The starting design is a 63-residue minibinder that lays two helices against a bacterial uracil-DNA glycosylase-like domain-containing protein.

Target: MNRSDFDHRVDMFIRLLRKPAPDGVFHPWRDVDEELDQPRAARIRSDNLALYLRAHENARAILVGEAAGWAGCRFTGIPFTGENLFEGSDQLEWTNGLALKRSSSKETPYKERSATVVWGEIAGDRNIVLWNAVPWHPHRPAEPLTNRKPTRTEQEAGKAVLMQYLQLFDRAEPIAIGRVSQEVLARIGIEAGYIRHPSMGGHNKFREGVRQLRRRLKSASPAR

Starting design: DDDDEEFRRLRRKIRLFRILYEQLEQSDDGGNDDAFDFVIDFLFDLMKDAARLMRRIRERRRR

Modelled complex:
């Protein structure tokens, strides 16, 4: 597949992703909060995602988290990724030369603790691409800067997007990050590999799991 | 082995296609050309993967 074909598939995926979400979640690629966001924040987050997906076109593994977090994907549009990773001393290598932008109205960039652990292990390894089983951000009512475990209904609503993402990266194997992701993947018939979610004391097991995955990917695909 | 992995990938894609297609048929979103186009592109990729696997099986049989 040449670059224009994948670019087209990315554009189609993002258009599908922007369909309405269930009540009770924030939709990073459709919704704009007048107090927390810049005026065109949903477009900014959509553009960020398109750049991210294009940078990882040849991924061999998909790490599937639980849901978008308030300090990360909610504002960047990229799973496990806070605004701080686009600039300054925290800037990620793959972002160099790309027009990634903060979408929040906050003076300083948002930073997500789990994103630090995830990117600390995957670094600039473009064989690994990230997603979430529930793409949207579940929060407590009237408390947009909180996280909530996604309901079964929200998990079911997100299945189409998850399957579309798996097809977008159809040469990549899905790996569940945490129990919710594992259960959602199992319900669509996928016995995914498993890595412990880095939160709640899981960061060492997460690191070990990712290192094992990266070693396997290198031996299975010597130099291209 | 490589043939086993390719077969497992094809089976997975067939399952996902069926689920997505059934969701499209049950949805009152029939005017959404992007969802329909996605499912058609998915089917075309499935056909290509199936043809590739069939060729590998025939080549193995010659050995």
């Amino acid at each position: 597949m040449n670059r224009s074909d994948f670019d087209h598939r990315v554009d189609m995926f993002i258009r599908l992703l922007r369909k309405p979400a269930p009540d009770g979640v924030f939709h990073p690629w459709r919704d704009v909060d007048e107090e927390l966001d810049q005026p065109r924040a949903a477009r900014i987050r959509s553009d960020n995602l398109a750049l991210y997906l294009r940078a990882h076109e040849n991924a061999r593994a998909i790490l599937v988290g639980e849901a978008a977090g308030w300090a990360g994907c909610r504002f960047t549009g990229i799973p496990f990724t806070g605004e701080n990773l686009f600039e300054g001393s925290d800037q990620l290598e793959w972002t160099n030369g790309l027009a990634l932008k903060r979408s929040s109205s906050k003076e300083t960039p948002y930073k997500e603790r789990s994103a630090t652990v995830v990117w600390g292990e995957i670094a600039g390894d473009r064989n690994i691409v990230l997603w979430n089983a529930v793409p949207w951000h579940p929060h407590r009512p009237a408390e947009p800067l909180t996280n909530r475990k996604p309901t079964r209904t929200e998990q079911e609503a997100g299945k189409a997007v998850l399957m579309q993402y798996l097809q977008l990266f159809d040469r990549a194997e899905p790996i569940a990050i945490g129990r919710v992701s594992q259960e959602v993947l199992a319900r669509i018939g996928i016995e995914a590999g498993y890595i412990r979610h880095p939160s709640m004391g899981g960061h060492n097991k997460f690191r070990e799991g990712v290192r094992q995955l990266r070693r396997r990917l290198k031996s299975a695909s010597p130099a291209r | 082995d490589d043939d086993d992995e390719e077969f497992r990938r094809l089976r997975r894609k067939i399952r996902l296609f069926r689920i997505l297609y059934e969701q499209l048929e049950q949805s009152d979103d029939g005017g959404n050309d992007d969802a329909f186009d996605f499912v058609i592109d998915f089917l075309f990729d499935l056909m290509k993967d199936a043809a590739r696997l069939m060729r590998r099986i025939r080549e193995r049989r010659r050995r």

Every structure and binding outcome here comes from computation, and none was measured.

On the binder's first helix, L16, I19 and L20 gather around target M163, while K13 pairs with target D170. On its second, F38 and F42 meet target Q167, and D34 and D45 form salt bridges with target R15 and R9, respectively. Each trial modifies the reference, the best design so far, and is compared with it.

## Trial 1: D2E

In the computational model, does D2E tighten or loosen the complex?

Prediction: Neither, so the reference stands. This position begins the binder's first helix, and neither acid keeps contact with the target. A salt bridge from binder D29 to target K19 disappears without evident cost.

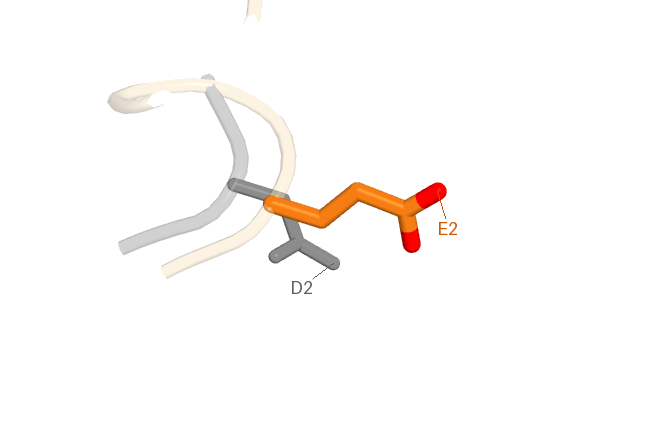
D2E, with no target residue near enough to draw; close-ups show old side chains in gray, new ones in orange and target residues in blue. Throughout, dashed lines are the polar contacts of just the one model drawn; the text goes by what most predictions agree on, which may be fewer bonds.

## Trial 2: F38P

Is predicted binding enhanced by F38P?

Prediction: No, diminished, and the replacement is dropped. Binder F38 nestles among target M12, L16, Q164 and Q167. The variant cannot be placed reliably, but proline probably both empties this site and disrupts the second helix.

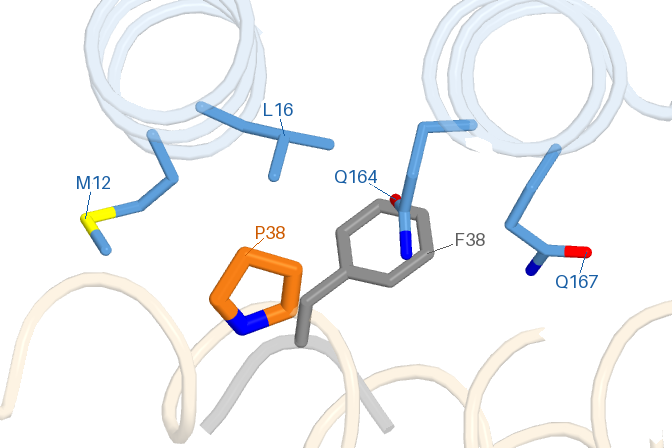
F38P beside target M12, L16, Q164 and Q167.

## Trial 3: A35M

How is modelled binding affected by A35M?

Prediction: It isn't, really, and alanine stays. On the second helix, alanine grazes target L16 and K19, while methionine only brushes target L16 and Q164. The extra length apparently buys little here.

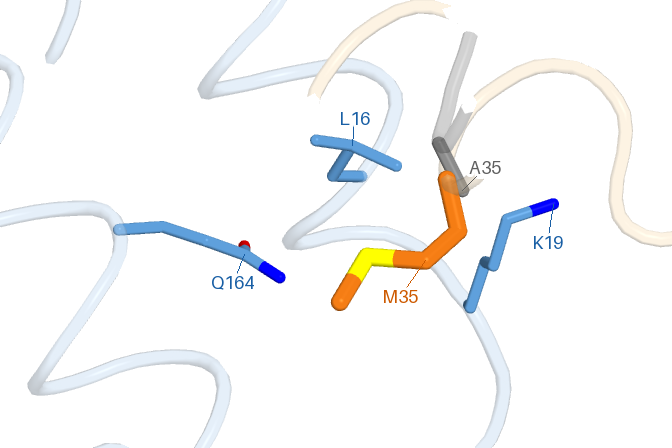
A35M with target L16, K19 and Q164.

## Trial 4: D34S

If you tried D34S, what would you anticipate for binding?

Prediction: A decline, so aspartate stays. Binder D34 rests against target R15 and L16, pairing with the arginine's positive charge. The variant's position is uncertain, but neutral serine cannot supply that salt bridge, a likely reason for the loss.

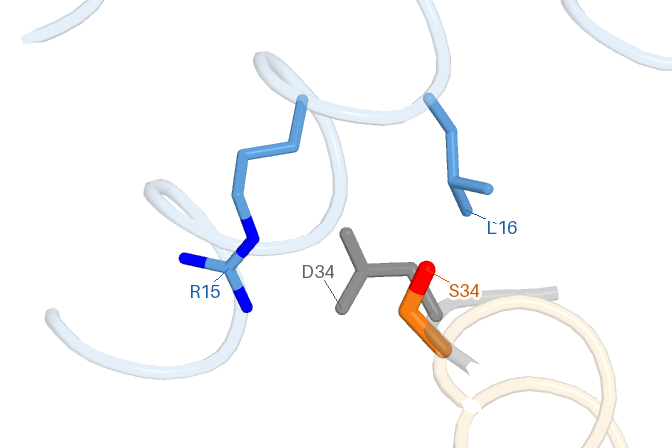
D34S, laid onto the earlier design's pose, with target R15 and L16.

## Trial 5: F42Y

Does F42Y tighten or loosen the modelled complex?

Prediction: It loosens the complex and is discarded. Binder F42 leans on target Q167. Tyrosine adds just a hydroxyl, which may be hard to accommodate, although the variant has no dependable placement to confirm this.

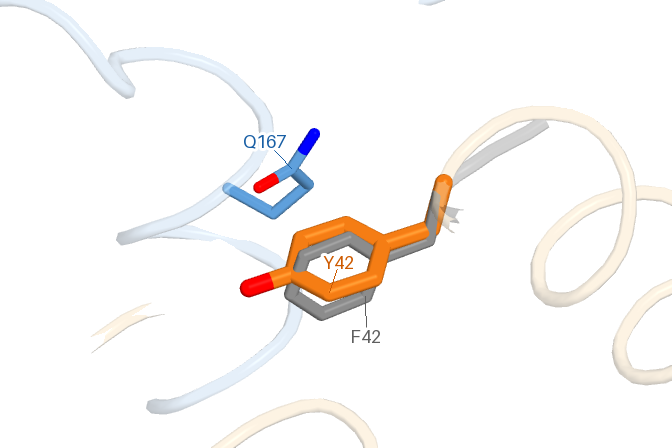
F42Y, laid onto the earlier design's pose, with target Q167.

## Trial 6: F42P

Does F42P enhance computed binding?

Prediction: No, it diminishes binding, so phenylalanine stays. Proline removes the aromatic ring from target Q167 and may kink the helix, though the resulting arrangement is uncertain. Together with tyrosine, it suggests a position that is particular about shape.

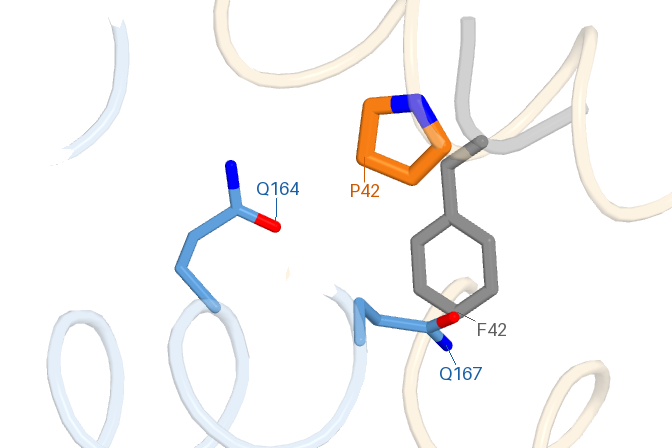
F42P near target Q164 and Q167.

## Trial 7: R56L

How is predicted binding affected by R56L?

Prediction: Positively, and this becomes the reference. Neither side chain, late in the second helix, makes lasting contact with the target. Elsewhere, binder R9 gains a salt bridge to target D170, and binder I19 leaves target I188. The benefit seems indirect, and the contacts do not reveal its cause.

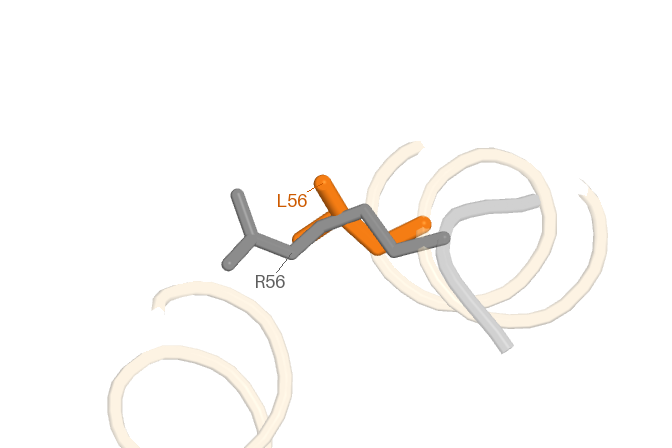
R56L, with no target residue close enough to draw.

## Trial 8: D34Y

What would you anticipate for binding with D34Y?

Prediction: A decline, and the reference is kept. No trustworthy placement emerges. Bulky tyrosine and small serine both lack aspartate's charge, so the pairing with target R15 probably matters more than size.

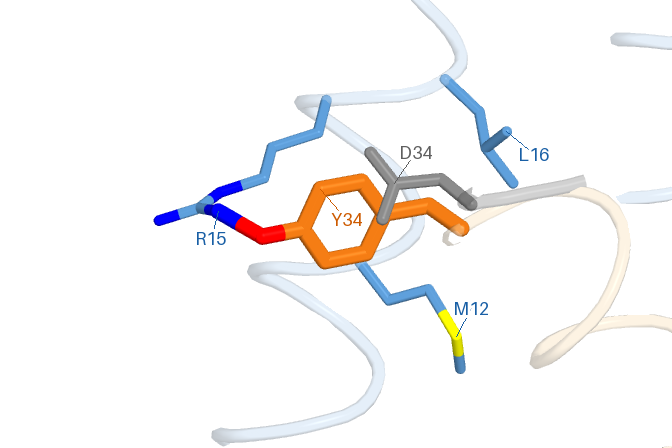
D34Y beside target M12, R15 and L16.

## Trial 9: R52E

In the model, does R52E tighten or loosen the complex?

Prediction: It tightens the complex and is carried forward. Binder R52, on the second helix, sits near the equally positive target R171. Glutamate finds no regular partner, so relief of repulsion is the likelier explanation. Binder I19 also regains target I188.

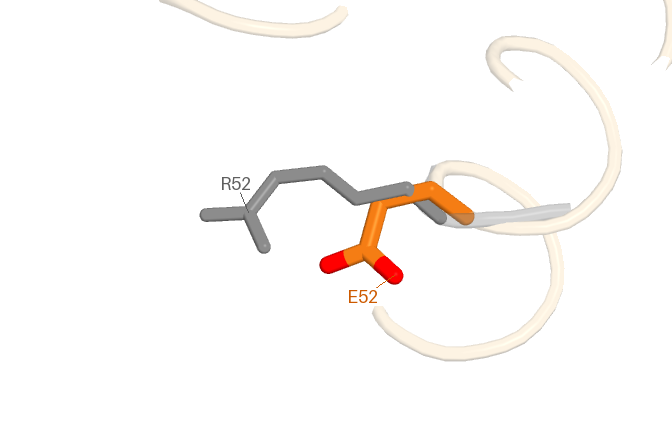
R52E, with no target residue within drawing range.

## Trial 10: D45H

Is computed binding enhanced by D45H?

Prediction: No, it is greatly diminished, and aspartate stays. Binder D45 forms a salt bridge with target R9 and a hydrogen bond with target Q167, despite lying near the acidic target D170. The variant's placement is unreliable, but a bulkier, mostly neutral histidine probably cannot preserve those bonds.

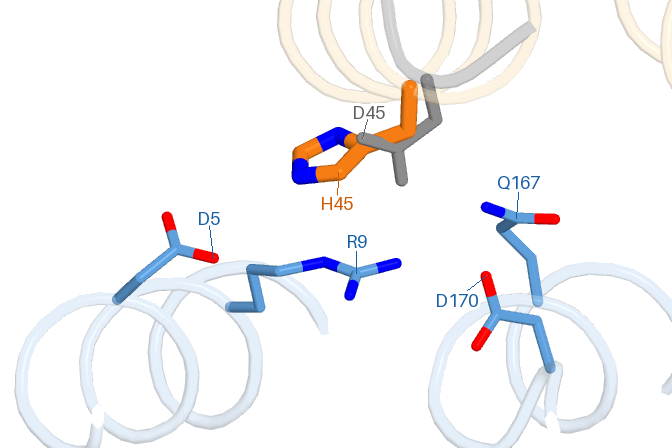
D45H among target D5, R9, Q167 and D170.

## Trial 11: D37E

How does D37E affect modelled binding?

Prediction: Positively, giving a new reference. From the second helix, aspartate only skims target M12. The longer glutamate settles against it and forms a salt bridge with target R15, so reach may help here. Binder D41 also meets target M12, and binder N32 hydrogen-bonds to target K19.

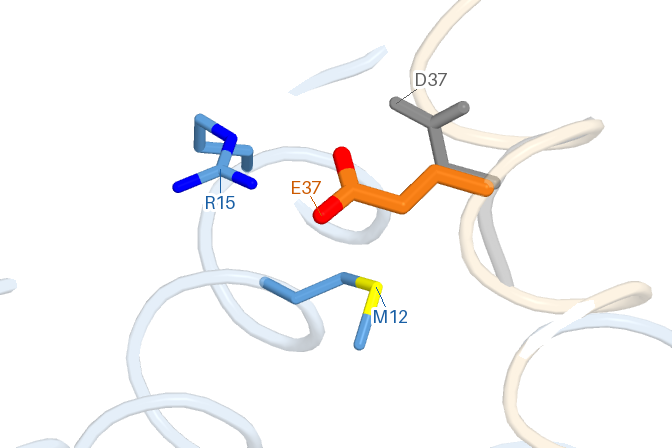
D37E with target M12 and R15.

## Trial 12: D2E, A35M and D49T

If you combined D2E, A35M and D49T, what would you anticipate for binding?

Prediction: An improvement, and all three are kept. Binder E2 stays clear of the target, while M35 now lies against target L16. On the second helix, T49 removes a negative charge near target D170 without adding a contact.

Binder R12 gains hydrogen bonds to the backbone of target L166 and F169, while binder N32 loses its bond to target K19. D2E and A35M made little difference alone, which makes reduced repulsion an appealing explanation. But they were tried on an earlier reference and D49T is never isolated, so the credit belongs to the group.

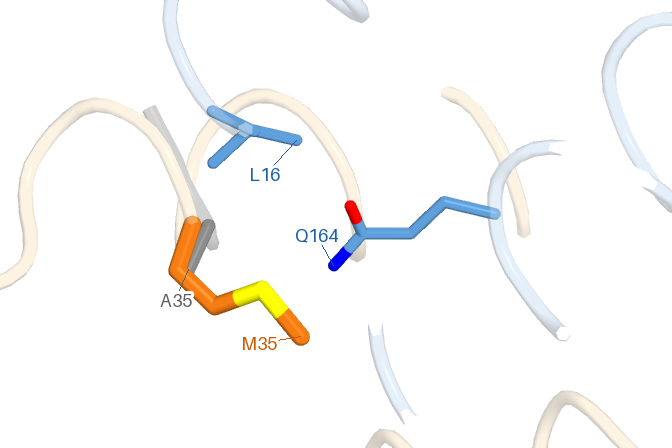
A35M with target L16 and Q164.

## Trial 13: L16I, D41E and L46I

Together, do L16I, D41E and L46I tighten or loosen the modelled complex?

Prediction: They tighten it, and the variant becomes the reference. Binder I16 keeps leucine's contacts with target M163 and L166 and adds target I190, suggesting that its branched shape suits this hydrophobic patch. Binder E41, on the second helix, gives up aspartate's salt bridge to target R9 and contact with target M12 for a hydrogen bond to target H8. Binder position 46 has no persistent contact before or after. The individual contributions cannot be separated.

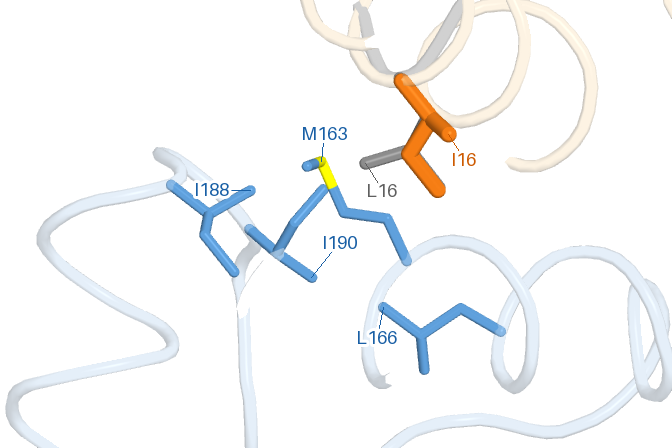
L16I among target M163, L166, I188 and I190.

## Trial 14: N32D

Is predicted binding enhanced by N32D?

Prediction: No, essentially unaltered, so asparagine stays. In the binder's connecting loop, aspartate turns a glancing contact with target K19 into a salt bridge. Such a pair may yield little if water competes for both charges.

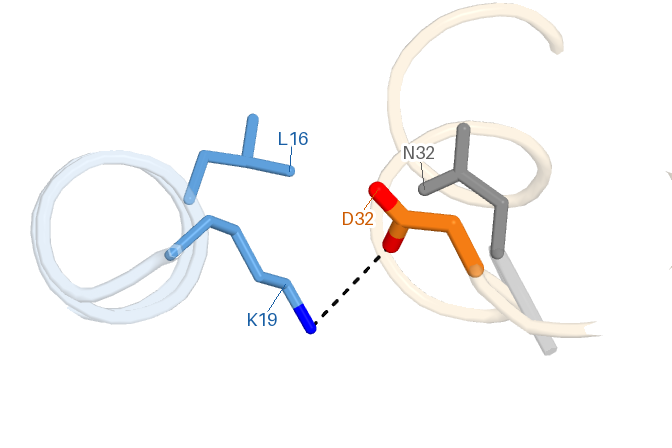
N32D near target L16 and K19.

## Trial 15: E37D

How is computed binding affected by E37D?

Prediction: It isn't, really, and glutamate is retained. Shortening the side chain reduces its contact with target M12 to a light touch. In this reference, binder E37 already lacks its bridge to target R15, which may explain why reversing an earlier gain costs so little.

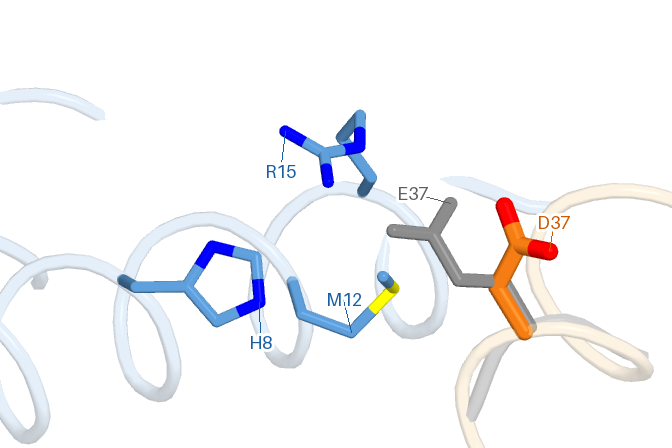
E37D with target H8, M12 and R15.

## Trial 16: M47R

What would you anticipate for binding with M47R?

Prediction: Essentially no change, and methionine stays. Neither residue at this second-helix position engages the target consistently, so the new charge presumably has little to act on.

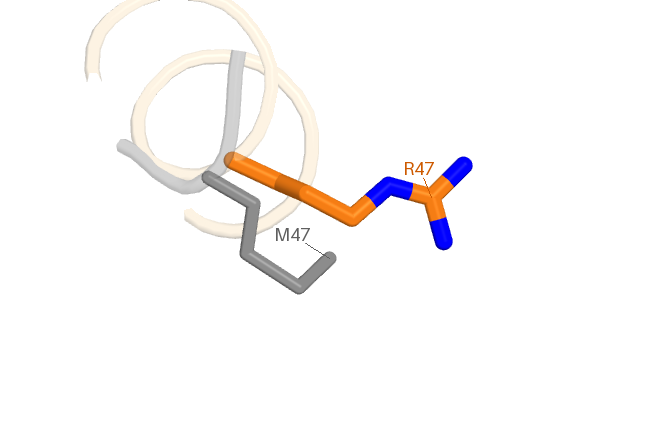
M47R, with no target residue near enough to draw.

## Trial 17: K13S

Does K13S tighten or loosen the modelled complex?

Prediction: It loosens the complex greatly and is discarded. Binder K13 lies along target D170, forming a salt bridge, and hydrogen-bonds to target Q167. Serine keeps a bond to Q167 but loses D170, and binder D45 loses its own bond to Q167. Lysine's reach and charge seem to outweigh any repulsion from nearby target R9.

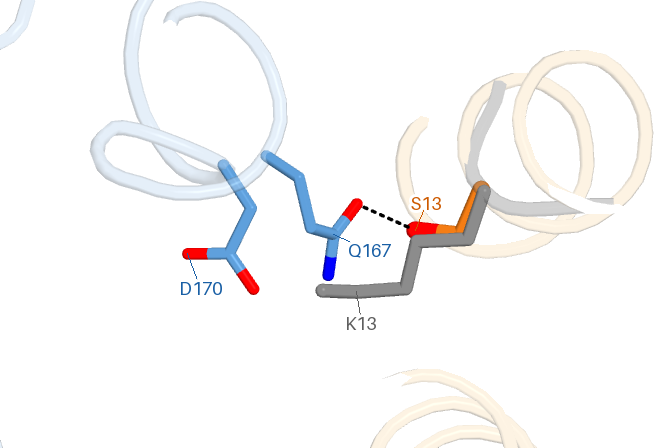
K13S with target Q167 and D170.

## The final design

The best design comes from trial 13 and carries D2E, L16I, A35M, D37E, D41E, L46I, D49T, R52E and R56L. Its interface is modelled with confidence, and its predicted binding is far better than the starting design's.

Final design: DEDDEEFRRLRRKIRIFRILYEQLEQSDDGGNDDMFEFVIEFLFDIMKTAAELMRLIRERRRR

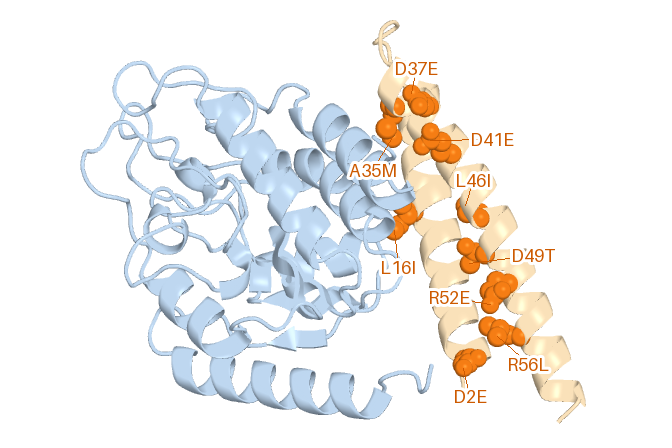
The final complex, with the target pale blue, the binder pale orange and side chains that differ from the start as orange spheres.

The predictions favor a hydrophobic center with well-matched charges around it. Binder I16, I19 and L20 cover the patch around target M163, while phenylalanines at binder positions 38 and 42 lie against target Q167, with F38 also reaching target M12 and L16. Binder R12 and R15 hydrogen-bond to the target's backbone, though neither was varied.

The clearest charge preferences are lysine at binder 13 for target D170, aspartate at binder 45 for target R9 and Q167, and aspartate at binder 34 for target R15. Either acid serves at binder 37 in the final design, and an added bridge to target K19 offers little.

The models argue against removing those key charges, putting proline at binder 38 or 42, or putting tyrosine at 42. They also favor avoiding a positive charge at binder 52 near target R171 and, more tentatively, an acid at binder 49 near target D170.